# Side-chain swaps in a nanobody against anaerobic ribonucleoside-triphosphate reductase-activating protein

Target sequence: MKYGQIRKYDVANGPGIRTTFFISGCDRNCKNCFNRDYMDFNYGKTWNDESLKEVLSYLKLKEVEGLTILGGEPFESPEGLYDALVQIREETDKSIRIYSGFKFEVLNNFRLSRKILELIDVLVDGEFVEDLKDLKLKFRGSSNQRIIDVKKSLKYNNVILLDGYN

Starting nanobody: QWQLVESGGGLVQAGGSLRLSCTASGFDFSIYDMGWYRQTAGNEREWVAFILDDGTTLYADSVKGRFTISRDNAKNTVYLQMNSLKPEDTAVYYCAAFTRAFGGYGGGDEYWGQGTPVTVSS

Modelled complex:
Amino acid sequence: MKYGQIRKYDVANGPGIRTTFFISGCDRNCKNCFNRDYMDFNYGKTWNDESLKEVLSYLKLKEVEGLTILGGEPFESPEGLYDALVQIREETDKSIRIYSGFKFEVLNNFRLSRKILELIDVLVDGEFVEDLKDLKLKFRGSSNQRIIDVKKSLKYNNVILLDGYN
Amino acid sequence: QWQLVESGGGLVQAGGSLRLSCTASGFDFSIYDMGWYRQTAGNEREWVAFILDDGTTLYADSVKGRFTISRDNAKNTVYLQMNSLKPEDTAVYYCAAFTRAFGGYGGGDEYWGQGTPVTVSS
């Protein structure tokens, strides 16, 4: 699993101040992709124990509310993502938010993707759609995307949107 | 080519005030979140304050109540008003600009200025 960046203090990709992990690799081939480097699964640095220690050290900071994962498509590196999230959850209860072009209903139907969902709090699902782009949207890029309460959605086996963000 | 240019740093007595400015060019300032960071010798840069594109402000605990961040989108400028300065505020201050990764795809932009030194004497 590779990543382009770990941002210690991110205000742009979730509420408050968050650590953000920009995972590399995407086969979705989205029209007008913002950063084509993240389509390459070999882009950036190798995730390893030093990367994990770095992220955990940031998540211990009082001002950091949680972890955001985005970049390419996180669910196209599901084994590495799952292993990383298991280790992170051993050390913190802080909020974990993932952006995915896949919908919750699709992810919930695959065993490994559902195991990843069980470790996170918020999923922002749906592809970025340029024609539905709206700069006024908070923490999503286009109006087709959903901000999902993952714990409730898994509990009730139905998409439940996160209050105050859709 | 994008550019961030800081100004307003200098030498000031403890208890004094300074106002830092950062003027942006080469990108749409109105959709960027802006921040101030500072760095002392031998240490990592640490955040001081953020101002989001919607005007929401965030402050580090060490500066709350003393520093005020503001922005003027018509002038493409972000400000840091620093009051009640302490010797511990001595650092190089950096302006930064960030965008969201639109829809969660790609890495958002991250732009940095060259820094402006601030020295607070006791």

The site on the activating protein included a hydrophobic patch (Tyr9, Val11, Ile17), an aromatic pair (Phe22, Tyr38), a group of cysteines (Cys26, Cys30, Cys33) and the positively charged Arg7 and Lys138. Numbering is sequential along each chain, with no antibody scheme applied.

All structures and outcomes here were computed, and none was tested experimentally. Each variant was made from the incumbent, the best design up to that point, and compared with it.

## 1. Gly107Pro

Gly107Pro, in CDR3, strengthened predicted binding and was carried forward. Glycine had only grazed target Phe22 and Tyr38, whereas proline rested against both. Its ring probably supplied a nonpolar surface suited to these aromatics, and may also have stiffened the loop.

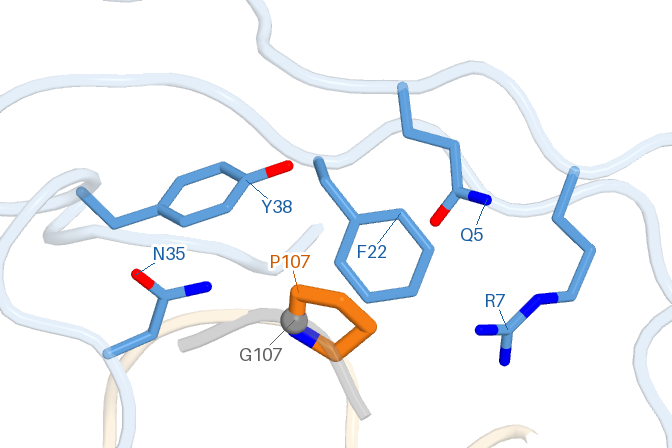
Gly107Pro near target Phe22 and Tyr38, with the old residue gray, the new one orange and target residues blue. These views use one predicted model apiece and draw its polar contacts as dashes; only those that persist from model to model count as bonds in the text.

## 2. Gly103Asp/Glu110His

The CDR3 pair Gly103Asp/Glu110His scored below the incumbent. Asp103 met target Leu135, but His110 merely touched target Arg7, where glutamate had formed a salt bridge, and the nanobody shifted. Losing that charge pair is a plausible cause, although neither swap was isolated.

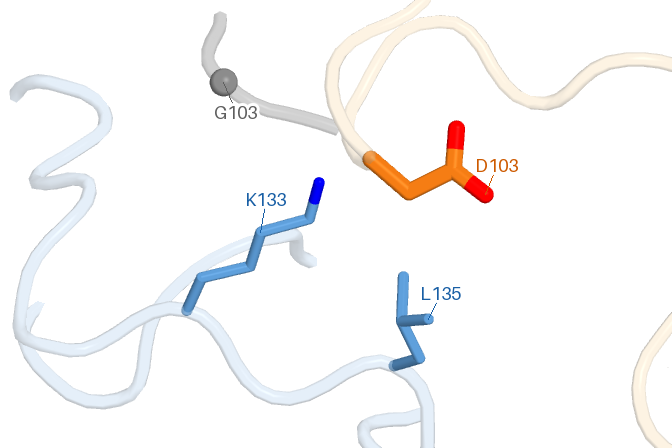
Gly103Asp near target Lys133 and Leu135, with the old binder laid onto the new pose.

## 3. Glu110Trp

With Glu110Trp, predicted affinity decreased sharply. The complex could not be modelled confidently, so the new contacts are unknown. A bulky, neutral indole cannot replace glutamate's salt bridge to target Arg7, which likely mattered.

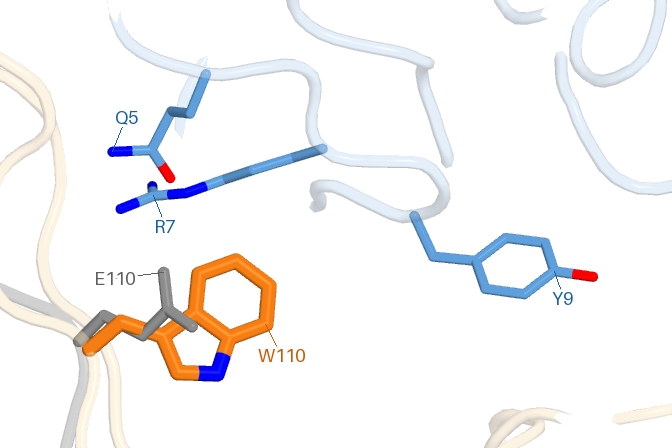
Glu110Trp near target Gln5, Arg7 and Tyr9.

## 4. Pro107Met

The predicted effect of Pro107Met was negative. Methionine kept proline's contacts with target Phe22 and Tyr38 and also reached Gln5, while binder Phe102 left target Gly141. These contacts do not clearly explain the decline, though ordering a long, flexible side chain may have carried a cost.

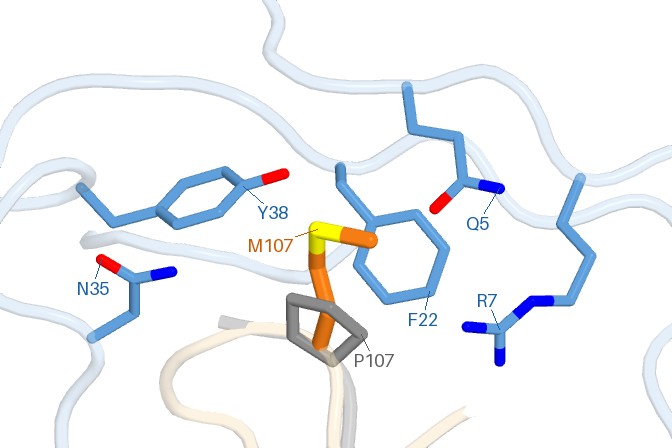
Pro107Met beside target Gln5, Phe22 and Tyr38.

## 5. Arg100Val/Ala101Tyr

Predicted binding was far weaker after Arg100Val/Ala101Tyr in CDR3, and no reliable pose emerged. Arg100 had hydrogen-bonded to the target backbone at Asp134, Leu135, Leu137 and Arg140, while Ala101's backbone bonded to target Asn13. Valine cannot reproduce arginine's network, and tyrosine may have been too large; either could be responsible.

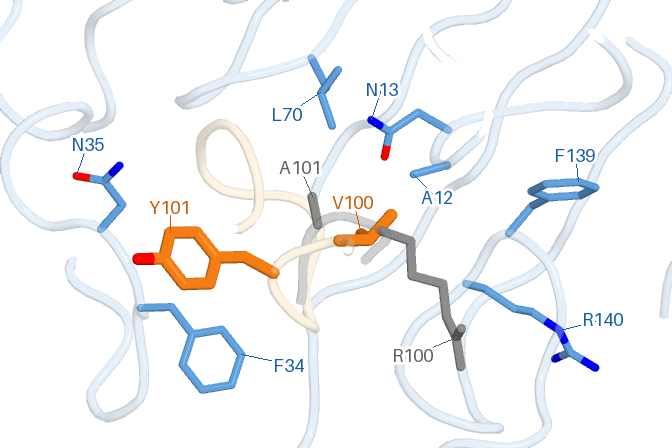
Arg100Val/Ala101Tyr near target Ala12, Asn13 and Arg140.

## 6. Glu110Asp

Glu110Asp decreased predicted affinity. Aspartate kept the salt bridge to target Arg7, but the binder's framework Glu46 lost its bonds to target Lys8 and Tyr9, and binder Arg100 left target Ala12. Perhaps the shorter side chain held its partner only by adjusting the wider interface.

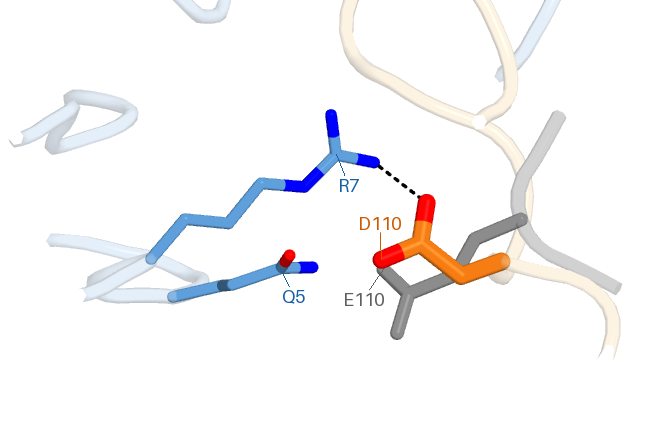
Glu110Asp beside target Gln5 and Arg7.

## 7. Pro107His

Pro107His scored about level with the incumbent and was not kept. Histidine still lay against target Phe22 and Tyr38, adding a hydrogen bond to Asn35 and, through its backbone, another to Arg7. Binder Arg100 lost its bond to target Arg140, so gains and losses may have cancelled.

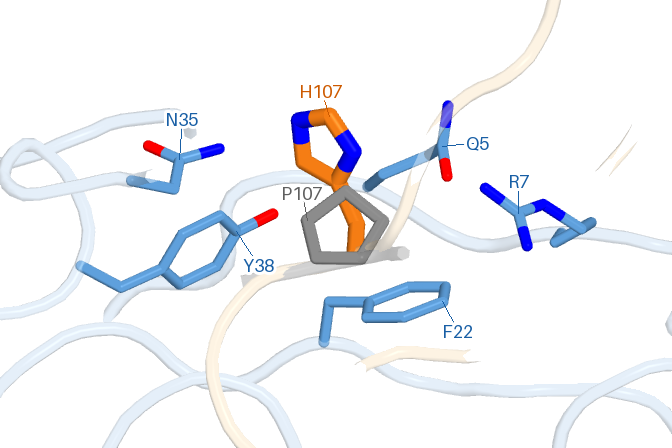
Pro107His among target Arg7, Phe22, Asn35 and Tyr38.

## 8. Phe50Leu

In CDR2, Phe50Leu had a strongly negative predicted effect. Phenylalanine had covered target Val11 and Ile17; with leucine, the nanobody's placement was uncertain. Both side chains are hydrophobic, which suggests that the ring's size and flat shape mattered here.

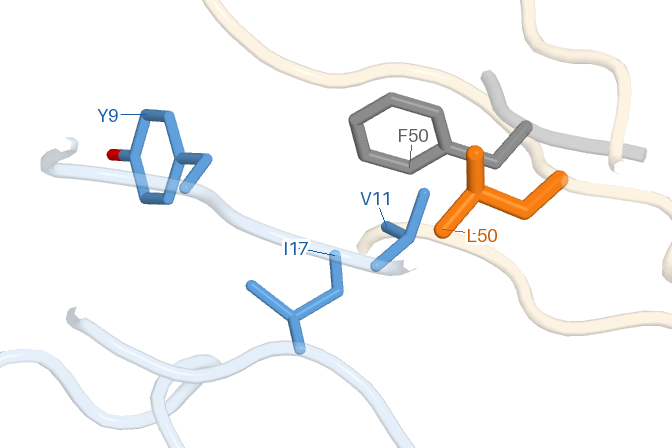
Phe50Leu near target Tyr9, Val11 and Ile17.

## 9. Phe102Leu

Phe102Leu, in CDR3, left predicted binding essentially unchanged, and the incumbent stayed. Phenylalanine had contacted target Phe34, Phe128, Leu135 and Gly141, of which leucine kept only Phe128. The ring apparently contributed less than its contacts implied.

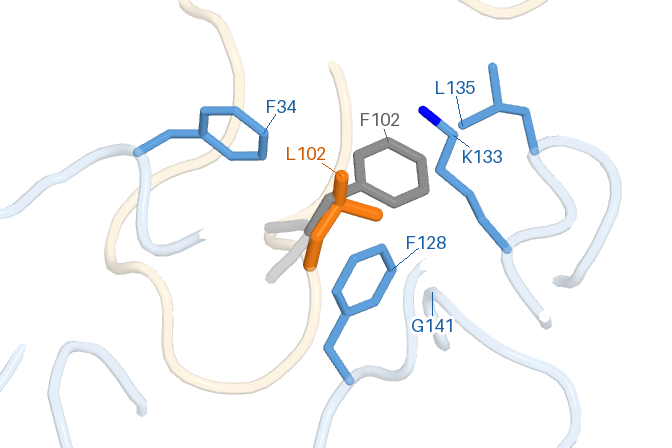
Phe102Leu near target Phe34, Phe128, Leu135 and Gly141.

## 10. Gly106Arg

The CDR3 swap Gly106Arg scored far below the incumbent and gave no trustworthy complex. Glycine had made a backbone-to-backbone hydrogen bond with target Gly71. Such a close approach probably leaves little room for a large side chain.

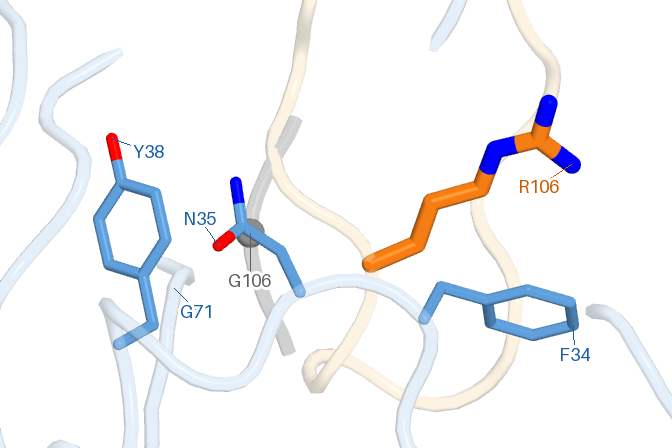
Gly106Arg near target Asn35, Tyr38 and Gly71.

## 11. Asp54Leu/Glu110Gln

Predicted affinity decreased steeply with Asp54Leu/Glu110Gln, and the pose was too uncertain to interpret. The swaps removed the charges that had paired CDR2 Asp54 with target Lys138 and CDR3 Glu110 with target Arg7. Lost electrostatic attraction is a likely reason, but each swap's share is unknown.

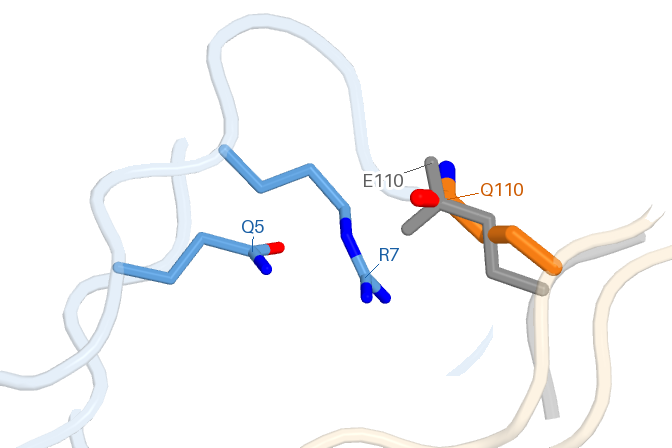
Glu110Gln near target Gln5 and Arg7.

## 12. Asp54Glu/Pro107Ala

The predicted effect of Asp54Glu/Pro107Ala was neutral, and neither swap was kept. Glu54 preserved the salt bridge to target Lys138. Ala107 still contacted target Phe22 and Tyr38, and its backbone bonded to Arg7. Unless opposing effects cancelled, either acid served at 54 and a methyl group sufficed at 107.

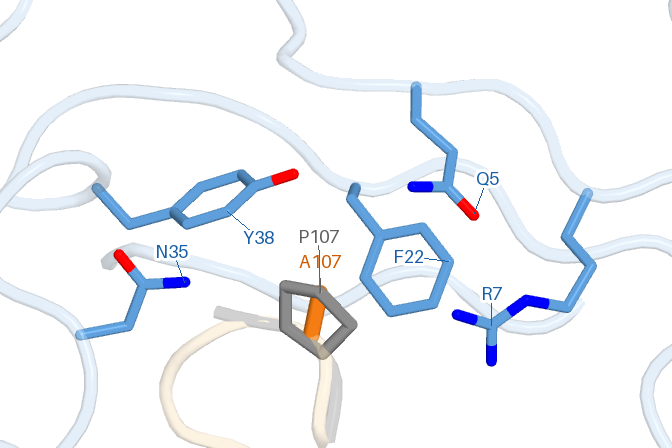
Pro107Ala beside target Arg7, Phe22 and Tyr38.

## 13. Leu58Tyr

Leu58Tyr, in CDR2, increased predicted affinity and joined Pro107 in the incumbent. Leucine had contacted only target Ile17, while tyrosine spread across Val11, Gly16 and Ile17. Broader coverage of this hydrophobic patch seemingly outweighed the loss of binder Glu46's bonds to target Lys8 and Tyr9.

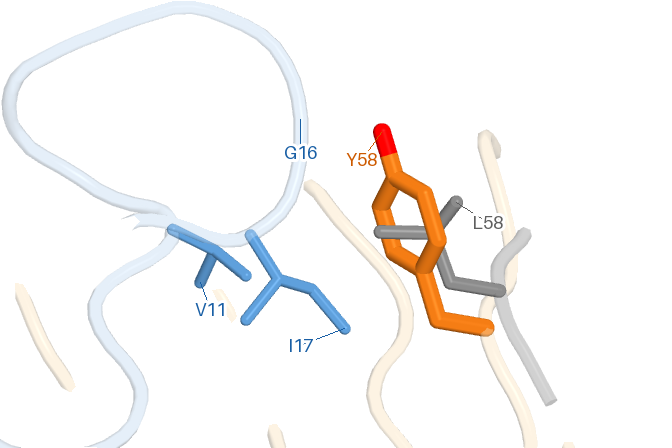
Leu58Tyr beside target Val11, Gly16 and Ile17.

## 14. Ala101Val/Pro107Gly

Ala101Val/Pro107Gly weakened predicted binding. Val101 leaned on target Asn13 without alanine's backbone hydrogen bond, and Gly107 lost target Tyr38 and only brushed Phe22. The result agrees with proline's benefit in variant 1, though valine may have contributed.

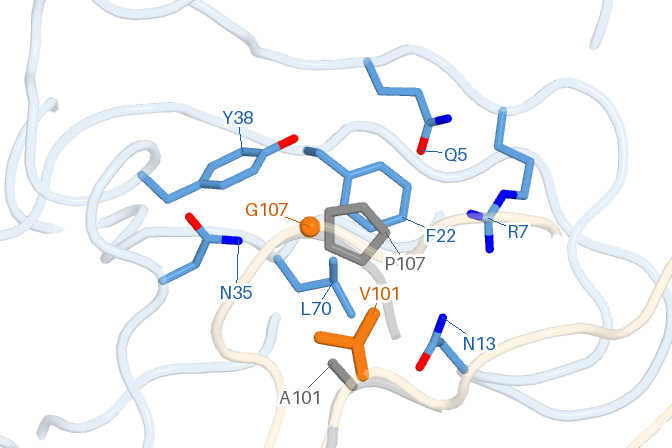
Ala101Val/Pro107Gly near target Asn13, Phe22 and Tyr38.

## 15. Gly106Tyr/Pro107Val

With Gly106Tyr/Pro107Val, the design scored far below the incumbent. Tyr106 touched target Cys33 but lacked the backbone bond to Gly71, whereas Val107 retained target Phe22 and Tyr38 and added Asn35. Together with variant 10, this points toward bulk at 106, without clearing valine.

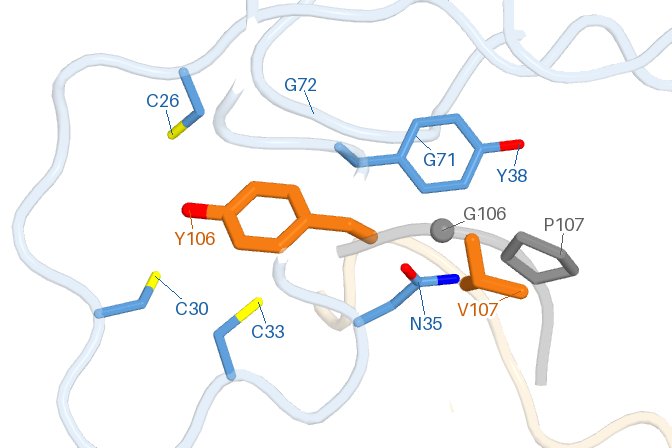
Gly106Tyr/Pro107Val near target Cys33, Asn35, Tyr38 and Gly71.

## 16. Phe102Leu/Tyr105Ile

Predicted binding was stronger with Phe102Leu/Tyr105Ile, and both CDR3 swaps were carried forward. Leu102 only skimmed target Leu135, where phenylalanine had rested. Ile105 kept tyrosine's contacts with target Cys26, Cys30 and Cys33 and added Tyr38. Since Phe102Leu alone was neutral, albeit in an earlier incumbent, the likelier cause is a closer fit of compact, nonpolar isoleucine among the cysteines.

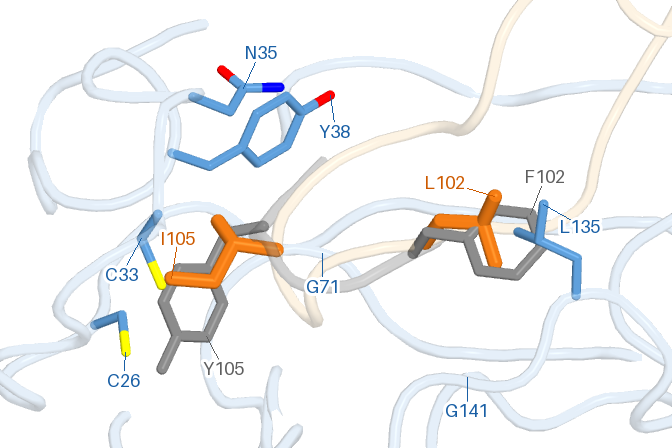
Phe102Leu/Tyr105Ile near target Cys26, Cys33, Tyr38 and Leu135.

## 17. Asp33Ile/Thr99Tyr

Asp33Ile/Thr99Tyr had a negative predicted effect. In CDR1, Ile33 kept target Val11 and added Ala12; in CDR3, Tyr99 made only glancing contact, as threonine had. Elsewhere, binder Phe50 lost target Ile17, and binder Arg100 lost target Asp134 and Phe139. The pair may have unsettled these established contacts.

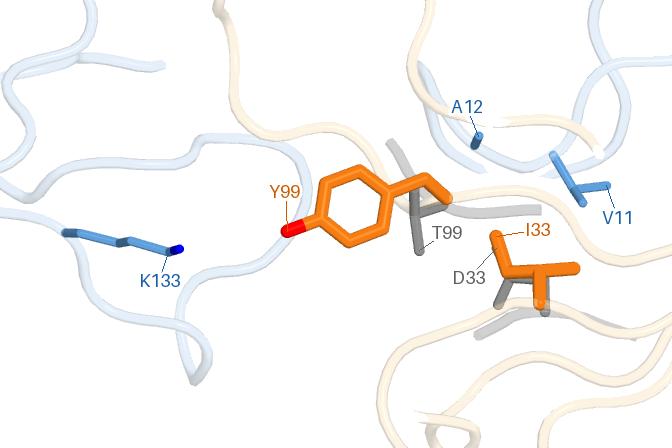
Asp33Ile/Thr99Tyr near target Val11, Ala12 and Lys133.

## The final design and what the target wants

The best design was variant 16, carrying Leu58Tyr/Phe102Leu/Tyr105Ile/Gly107Pro. It scored far above the starting nanobody, and its interface was predicted with moderate confidence.

Final sequence: QWQLVESGGGLVQAGGSLRLSCTASGFDFSIYDMGWYRQTAGNEREWVAFILDDGTTYYADSVKGRFTISRDNAKNTVYLQMNSLKPEDTAVYYCAAFTRALGGIGPGDEYWGQGTPVTVSS

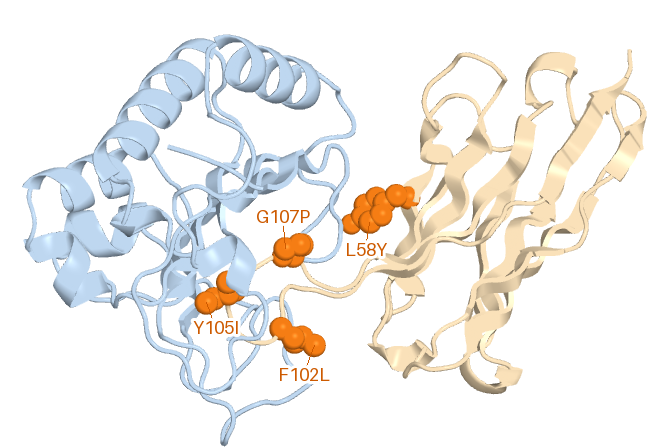
The final complex, with the target pale blue, the binder pale orange and side chains that differ from the start as orange spheres.

In the binder's CDR2, the predictions favor aromatic rings at 50 and 58, over the target patch around Val11 and Ile17. In CDR3, they favor isoleucine at 105 among the target cysteines, glycine at 106 against target Gly71, and proline at 107 on target Phe22 and Tyr38. Histidine and apparently alanine were tolerated at 107, while 102 accepted phenylalanine or leucine.

Among charged residues, the predictions favor glutamate at 110 facing target Arg7, where even aspartate fell short. Paired swaps also suggest keeping an acid at 54 for target Lys138, and arginine at 100 for the target backbone between Asp134 and Arg140.

The changes to avoid, on this computed evidence, are bulk at 106, glycine or methionine at 107, leucine at 50 and loss of the negative charge at 110. Extra contacts alone did not guarantee stronger predicted binding, so each swap is best judged across the whole interface.